Biochemist: The target is an HTH arsR-type domain-containing protein from Devosia.

Target sequence: MTDDEAKVILEALGDKTRFDIFRKVCGRSGLTASDLSAGKAASTNSHHLAKLEKVGLLNATRAGKTKHYAADSDRLYALAAWMTACAEDAVFAKLDHDLLNSADEG

Starting minibinder: MSDAEKNFIVASFSLSLFAQLVALVMDAIDSGDFDLSDDDFKKLFSSFWEEKKPLLKDLPEDVADEIKDSVDEQRDKVKKRLKKFNKLKKQ

Modelled complex:
């Protein structure tokens, strides 16, 4: 996963409504737009669901005319690996800093 | 297992091992019992790897191989930094 790909995903989750929708689908696969609307019209979140699908966070399958959403675990694994690479860079940066301070103090 | 899942497992395992290796190196430097020679680092890493290698035992061979390759790469990067640090300390 590239930095630009990670940025697009993180931006999509930066909206409170998209974040809440995504977290619900992570907890239960197969939810519909009606299920996610919490008593409002099924179309209330259509642009949010489309955005989450576009960035690859949700996959949709059809049962008749109705879409059922699931979180894309492979996309999430890719994002997690990207974050782990960032953490590795941070550990190296801290090592470099700590080594320089030891040389200066010694 | 998908490629994305494998890559995450490799990255996560490698990061955990790397953080522990760095902590061992810094503890050794701080104790004063470690002169940061290539021989001392080799002994430190060998002991570290013998201790951690069994954690990979139940992983698929390709995953374990990728983790080992990543750890070897991290070892070489740490070794390079220790050589640089030794030159600075002698100045």
């Amino acid at each position: 996963m590239t930095d630009d790909e990670a940025k697009v995903i993180l931006e999509a989750l930066g909206d409170k409504t998209r974040f809440d929708i995504f977290r619900k689908v992570c907890g239960r696969s197969g939810l519909t737009a009606s299920d996610l609307s919490a008593g409002k019209a099924a179309s209330t979140n259509s642009h949010h669901l489309a955005k989450l699908e576009k960035v690859g966070l949700l996959n949709a399958t059809r049962a008749g005319k109705t879409k059922h959403y699931a979180a894309d675990s492979d996309r999430l694994y890719a994002l997690a690996a990207w974050m782990t690479a960032c953490a590795e860079d941070a550990v190296f940066a801290k090592l470099d800093h700590d080594l320089l301070n030891s040389a200066d103090e010694g | 297992m998908s490629d994305a899942e494998k890559n995450f497992i490799v990255a996560s395992f490698s990061l955990s091992l790397f953080a522990q290796l760095v902590a061992l190196v810094m503890d050794a430097i701080d104790s004063g019992d470690f002169d940061l020679s290539d021989d001392d680092f080799k002994k430190l890493f060998s002991s570290f790897w013998e201790e951690k290698k069994p954690l990979l035992k139940d992983l698929p061979e390709d995953v374990a191989d990728e983790i080992k390759d990543s750890v070897d790469e991290q070892r070489d990067k740490v070794k390079k930094r220790l050589k640089k640090f030794n030159k600075l300390k002698k100045q």

All structures and binding effects here are computed, not measured.

The first trial swaps the binder's Ile29 to Glu and Arg81 to Gln. What happens?

Structural biologist: The pair is predicted to weaken binding. Arg81, on helix 3, rests against target Phe92 and Leu95 and forms a salt bridge with Asp96, which neutral glutamine cannot make. Ile29, on helix 1, grazes target Leu99. The variant has no reliable pose, so its contacts are unknown.

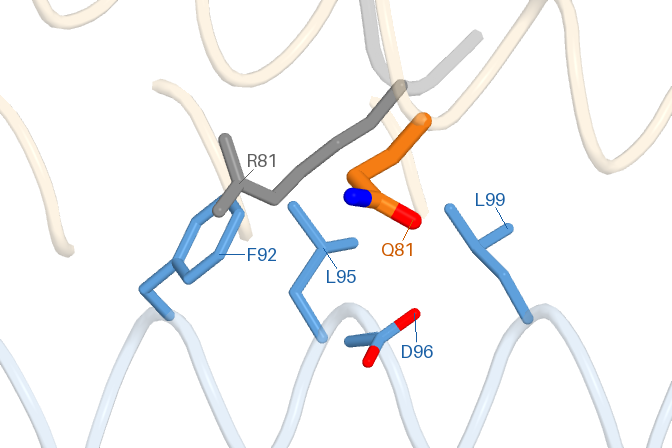
Arg81 to Gln, old side chain gray and new orange, with target Phe92, Leu95, Asp96 and Leu99 in blue. Here and below, any dashes link polar atoms that lie close in one sampled model; some don't hold up in repeat predictions, and the text doesn't count them.

Biochemist: What about Phe8 to Tyr with Met26 to Val?

Structural biologist: That is inferior by the score, and cannot be placed with confidence. On helix 1, Phe8 covers target Tyr77, Ala80 and Ala81, while Met26 meets target Leu95 and Asp98. Valine may lack the reach, but either swap could be responsible.

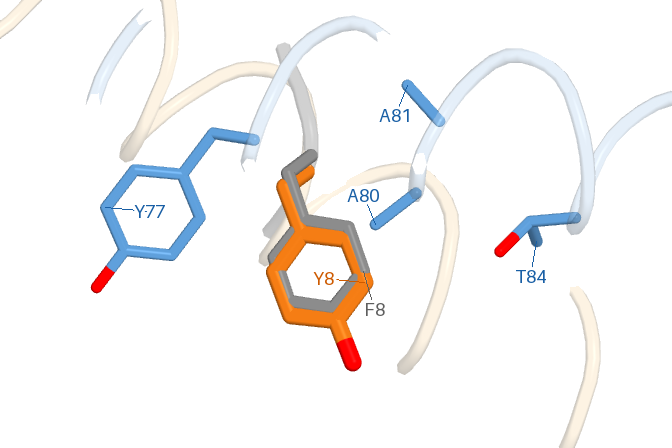
Phe8 to Tyr, beside target Tyr77, Ala80, Ala81 and Thr84.

Biochemist: And Ile29 to Glu alone?

Structural biologist: Predicted binding weakens, so the starting design remains the parent sequence. No dependable pose emerges, but a charge may be unwelcome beside the target's nonpolar Leu99.

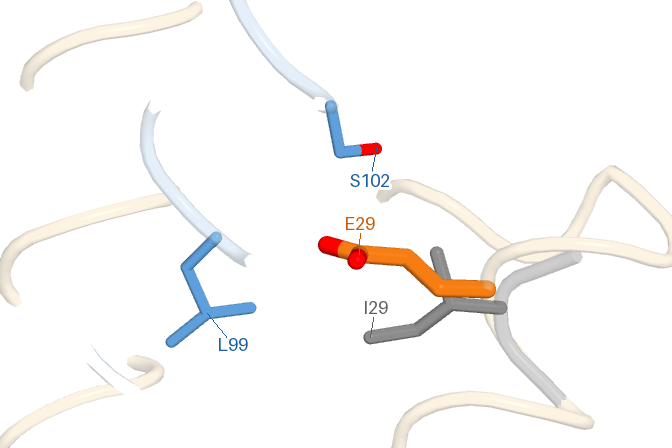
Ile29 to Glu, near target Leu99 and Ser102.

Biochemist: How does Phe8 to Tyr fare with Gln74 to Lys?

Structural biologist: It is superior by the score, and both swaps enter the parent sequence. Tyr8 keeps phenylalanine's partners. On helix 3, Lys74 turns a hydrogen bond with target Glu88 into a salt bridge, though Arg81 loses its packing against target Asp96. The new charge pair plausibly helps, but neither swap is tested alone.

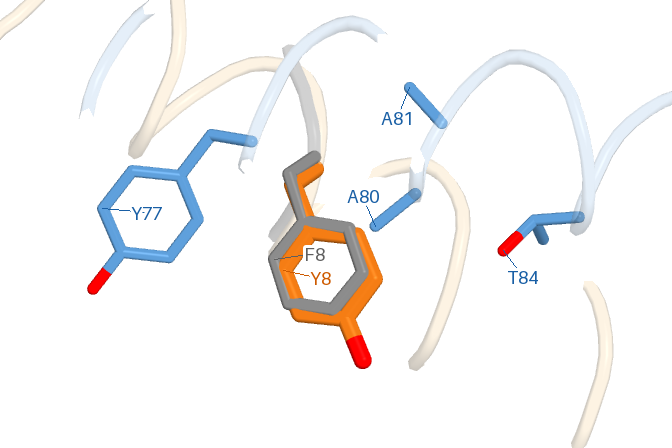
Phe8 to Tyr, facing target Tyr77, Ala80, Ala81 and Thr84.

Biochemist: Next, Tyr8 to Met with Leu82 to Phe?

Structural biologist: This is predicted to weaken binding sharply, and the pose is uncertain. The binder gives up its ring against target Tyr77, and phenylalanine might crowd target Leu99, where Leu82 of helix 3 fits.

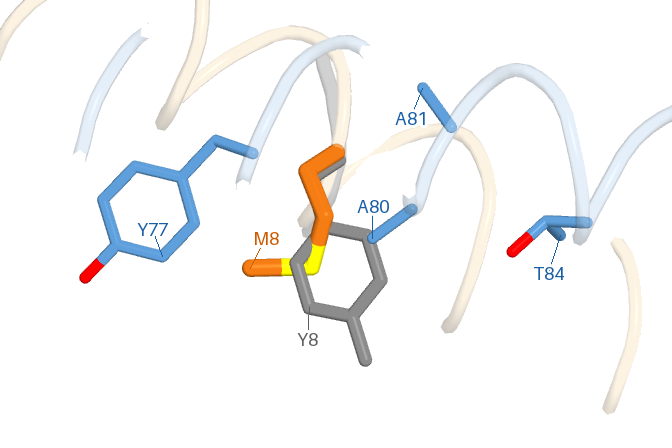
Tyr8 to Met, beside target Tyr77, Ala80, Ala81 and Thr84.

Biochemist: Ser2 to Arg with Phe85 to Trp?

Structural biologist: The score is about level, so neither is kept. Arg2, in the opening loop, loses serine's hydrogen bond to target Asp74. Trp85 retains target Leu99, Ser102 and Ala103 as neighbours and adds a hydrogen bond to the Leu99 backbone. Loss and gain may cancel.

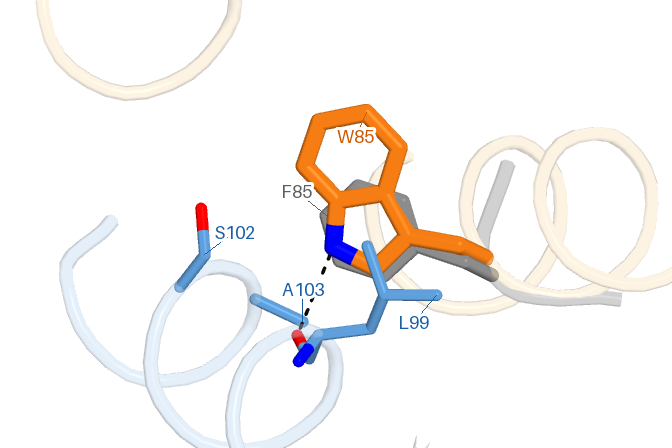
Phe85 to Trp, with target Leu99, Ser102 and Ala103.

Biochemist: What does Asp33 to Gly do?

Structural biologist: It is predicted to strengthen binding and joins the parent sequence. Neither residue at this loop position steadily touches the target, but binder Lys89 now reaches target Ala103. Glycine's flexibility, or the removal of a negative charge, may let the binder settle differently.

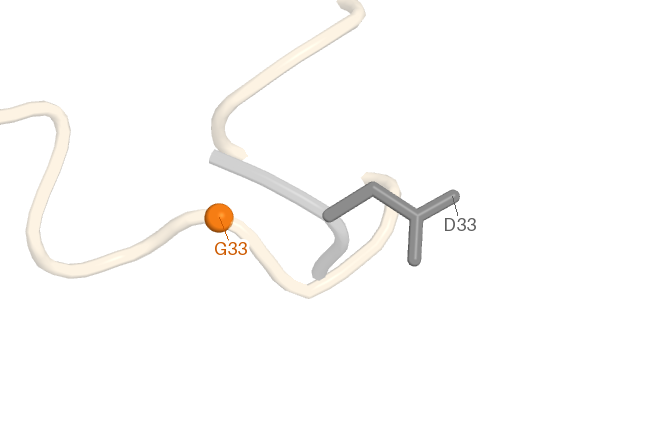
Asp33 to Gly, with no target residue close enough to draw.

Biochemist: Met26 to Phe together with Lys77 to Val?

Structural biologist: That trial is far inferior by the score and yields no trustworthy pose. Met26 lies against target Leu95, Asp98 and Leu99, and Lys77 against target Phe92. A rigid ring and a short branch may fit poorly where long, flexible chains sit.

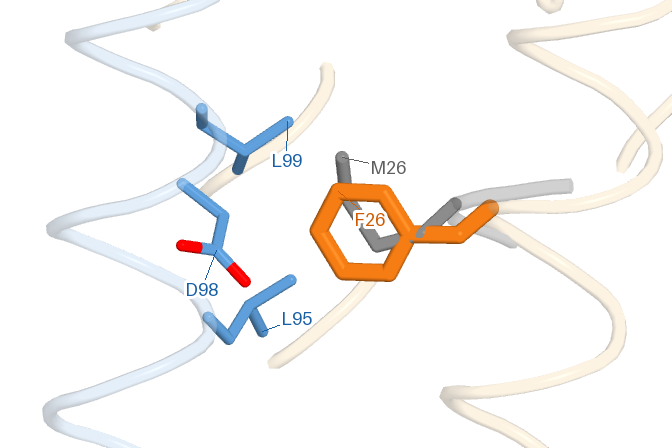
Met26 to Phe, beside target Leu95, Asp98 and Leu99.

Biochemist: Phe18 to Met with Phe85 to Asn?

Structural biologist: Predicted binding hardly moves, and the parent sequence stays. Met18, on helix 1, keeps target Glu88, Val91 and Phe92, suggesting a ring is optional there. Asn85 holds only target Leu99, while binder Lys74 and Lys89 lose target Phe92 and Ala103 respectively, at little apparent cost.

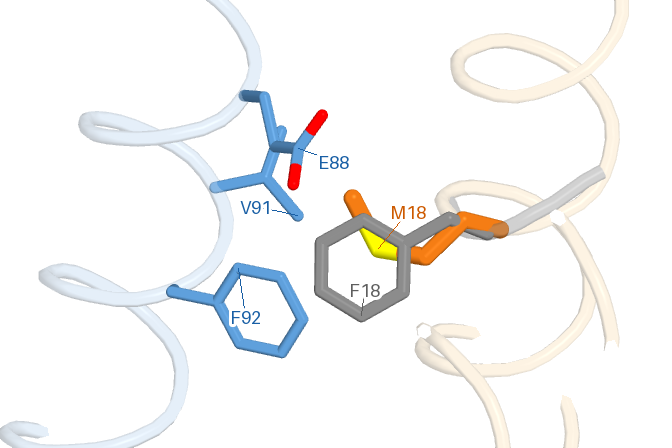
Phe18 to Met, among target Glu88, Val91 and Phe92.

Biochemist: And Phe18 to His?

Structural biologist: Binding is predicted to weaken greatly. The variant cannot be reliably positioned, but polar histidine probably suits the greasy surface of target Val91 and Phe92 less than phenylalanine or methionine does.

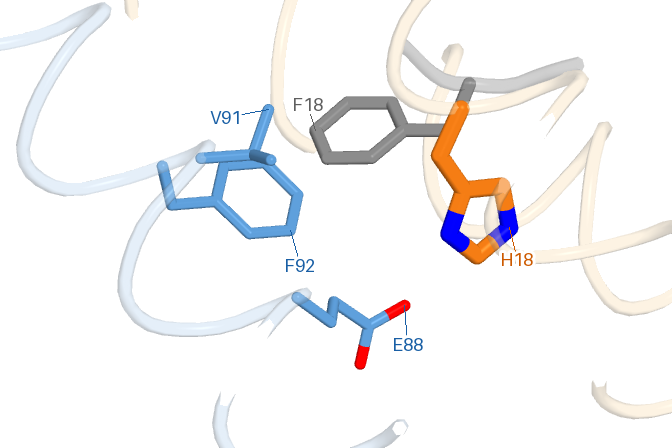
Phe18 to His, with the variant laid onto the earlier design's pose beside target Glu88, Val91 and Phe92.

Biochemist: What comes of Tyr8 to Val with Lys74 to Arg?

Structural biologist: By the score it is far inferior. Val8 still meets target Tyr77, Ala80 and Ala81, and Arg74 keeps target Phe92 and the salt bridge to Glu88, so the contacts don't explain the drop. Valine may cover that patch less fully.

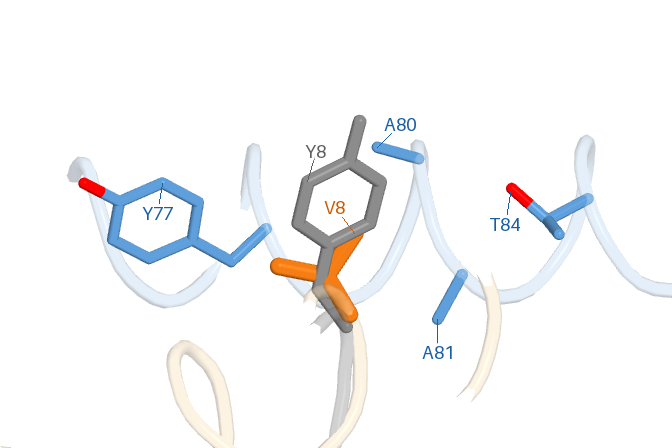
Tyr8 to Val, facing target Tyr77, Ala80, Ala81 and Thr84.

Biochemist: Ala4 to Ile with Glu5 to Val?

Structural biologist: These are predicted to weaken binding substantially. At the start of helix 1, Ile4 adds target Tyr77 and Ala78 to its Asp74 contact, and Val5 stays against Tyr77. However, binder Ser2 loses its hydrogen bond to target Asp74, and Lys89 leaves target Ala103. Two branched residues that favor helices less may disturb the seating.

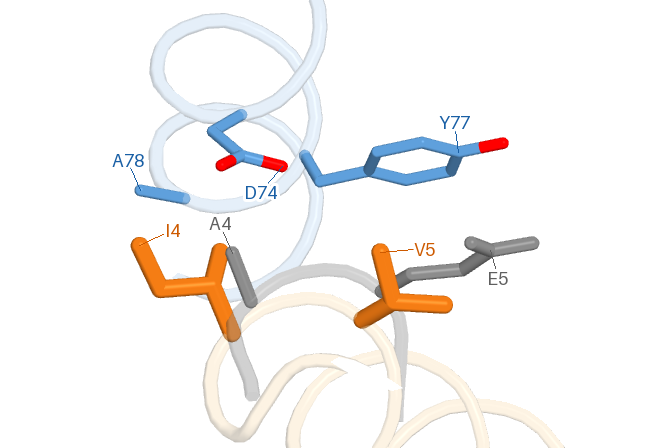
Ala4 to Ile and Glu5 to Val, near target Asp74, Tyr77 and Ala78.

Biochemist: How about Phe18 to Leu with Lys57 to Asn?

Structural biologist: The variant is superior by the score and becomes the parent sequence. Leu18 keeps target Glu88, Val91 and Phe92, while binder Val78 and Leu82 gain target Leu95 and Leu99 respectively. The smaller leucine may let helix 3 approach. Position 57, on helix 2, has no stable target contact either way, though its swap could contribute.

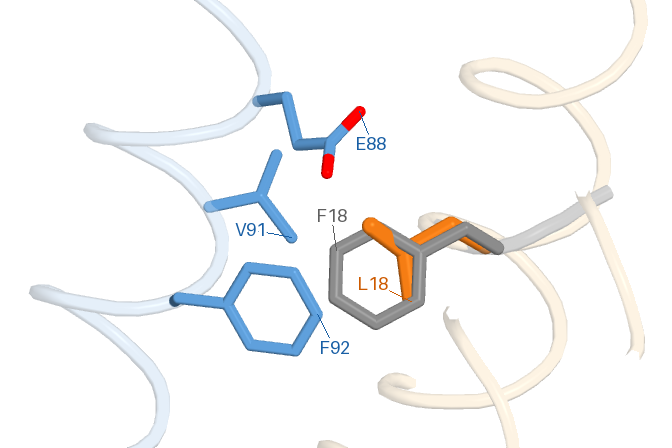
Phe18 to Leu, among target Glu88, Val91 and Phe92.

Biochemist: Tyr8 to Met with Ser12 to Asp?

Structural biologist: Weaker binding is predicted. Met8 keeps target Tyr77 but loses Ala80 and Ala81, suggesting that a ring spans this patch better. Asp12, like serine, only brushes target Thr84, though it brings a charge to the interface's edge.

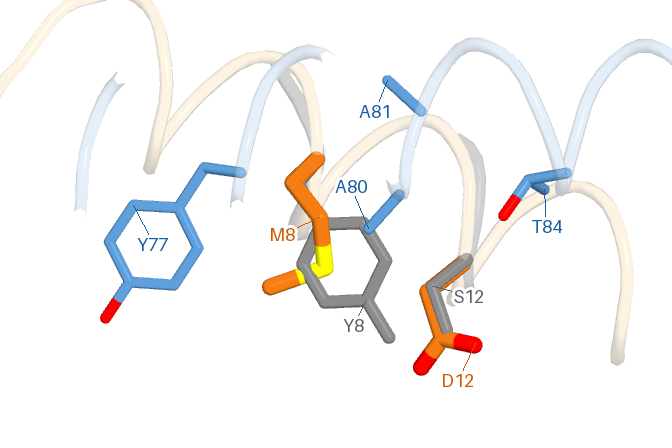
Tyr8 to Met and Ser12 to Asp, with target Tyr77, Ala80, Ala81 and Thr84.

Biochemist: Asp30 to Asn?

Structural biologist: The score is essentially unchanged, and the swap is dropped. This helix 1 position goes from no lasting contact to skimming target Ser102, probably too peripheral to matter.

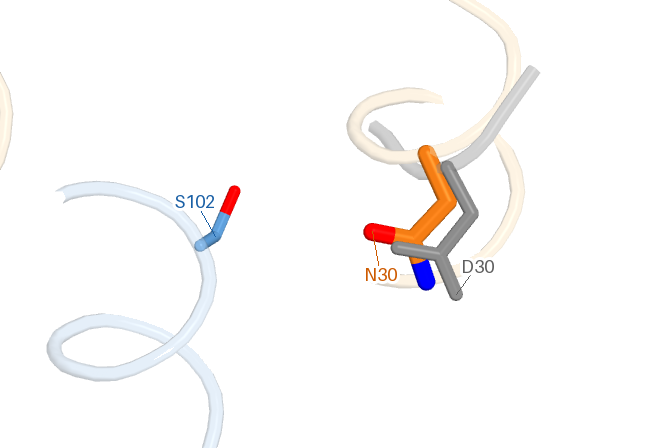
Asp30 to Asn, near target Ser102.

Biochemist: What happens with Arg81 to Glu?

Structural biologist: It is inferior by the score. Arginine lies on target Phe92 and pairs with Asp96. Glutamate touches target Leu95 instead and puts a negative charge near Asp96, likely turning attraction into repulsion.

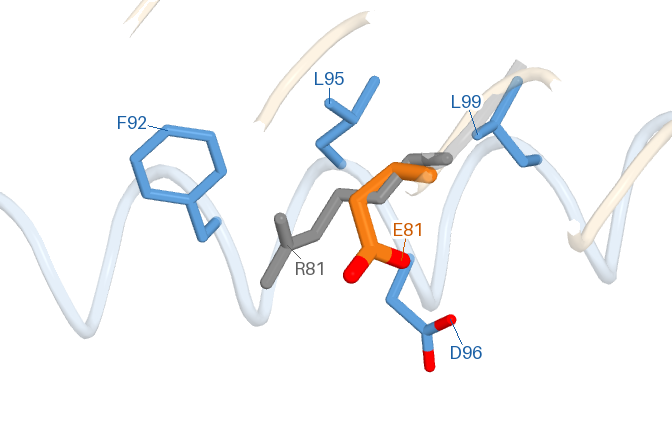
Arg81 to Glu, beside target Phe92, Leu95, Asp96 and Leu99.

Biochemist: Ala4 to Leu with Leu82 to Asp?

Structural biologist: The prediction is much weaker binding. Leu4 still meets target Asp74, but Asp82 scarcely reaches target Leu99, a poor partner for a charge. Binder Tyr8 and Ala11 also lose target Ala81 and Thr84 respectively, so the damage could come from either end.

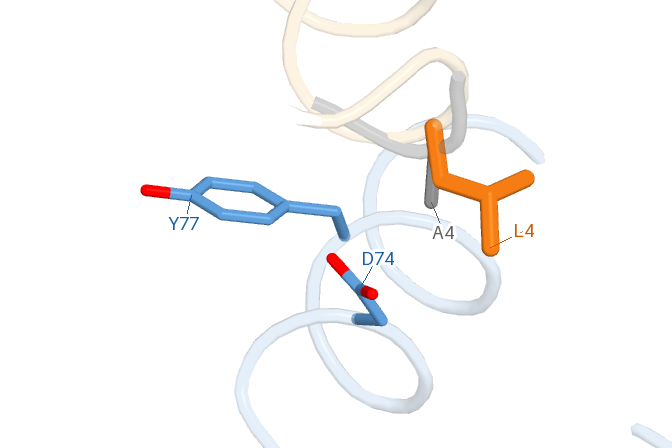
Ala4 to Leu, with target Asp74 and Tyr77.

Biochemist: Phe34 to Gly with Phe85 to Met?

Structural biologist: This roughly ties with the parent sequence by the score and is set aside. Met85 preserves the contact with target Leu99. In the loop, Phe34 has no regular target partner and Gly34 merely grazes target Ser102.

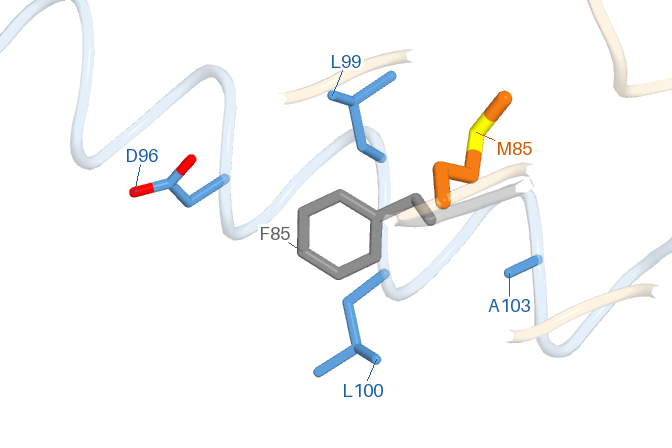
Phe85 to Met, near target Asp96, Leu99, Leu100 and Ala103.

Biochemist: And Phe34 to Gly with Asp72 to Met?

Structural biologist: Predicted binding holds about steady, and neither is adopted. Gly34 again skims target Ser102, and position 72, on helix 3, stays out of the interface. Binder Leu82 loses target Leu99 without an evident penalty.

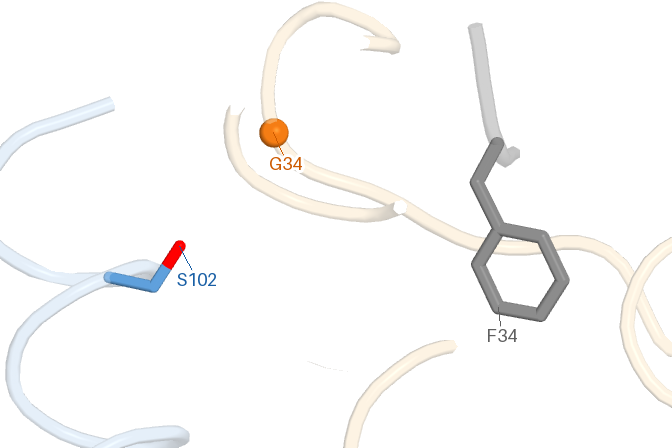
Phe34 to Gly, with the old binder laid onto the new pose near target Ser102.

Biochemist: Which design is best overall?

Structural biologist: The one carrying Phe8 to Tyr, Phe18 to Leu, Asp33 to Gly, Lys57 to Asn and Gln74 to Lys. It is far superior to the start by the score, with a confidently predicted interface.

Final sequence: MSDAEKNYIVASFSLSLLAQLVALVMDAIDSGGFDLSDDDFKKLFSSFWEEKKPLLNDLPEDVADEIKDSVDEKRDKVKKRLKKFNKLKKQ

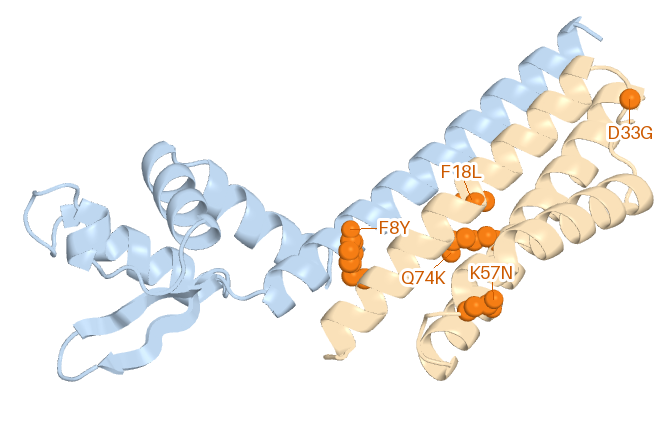
The final complex, target pale blue and binder pale orange, with side chains that differ from the start as orange spheres.

Biochemist: So what does this target want from a binder?

Structural biologist: The predictions favor a largely nonpolar face on helices 1 and 3, edged with positive charge. On helix 1, that means an aromatic ring at position 8 over target Tyr77, Ala80 and Ala81, and a hydrophobic residue such as leucine at 18 against target Val91 and Phe92. Binder Ala11, Leu15 and Val22, never varied, continue that stripe to Met26.

On helix 3, Lys74 and Lys77 pair with target Glu88, and Arg81 with target Asp96, while Val78, Leu82 and Phe85 cover target Leu95 and Leu99. Position 85 appears tolerant, and glycine is favored at loop position 33.

Single swaps argue against histidine at 18 and glutamate at 29 or 81. Less certainly, paired swaps argue against losing the ring at 8, adding bulk at 4, replacing Met26, or putting aspartate or phenylalanine at 82.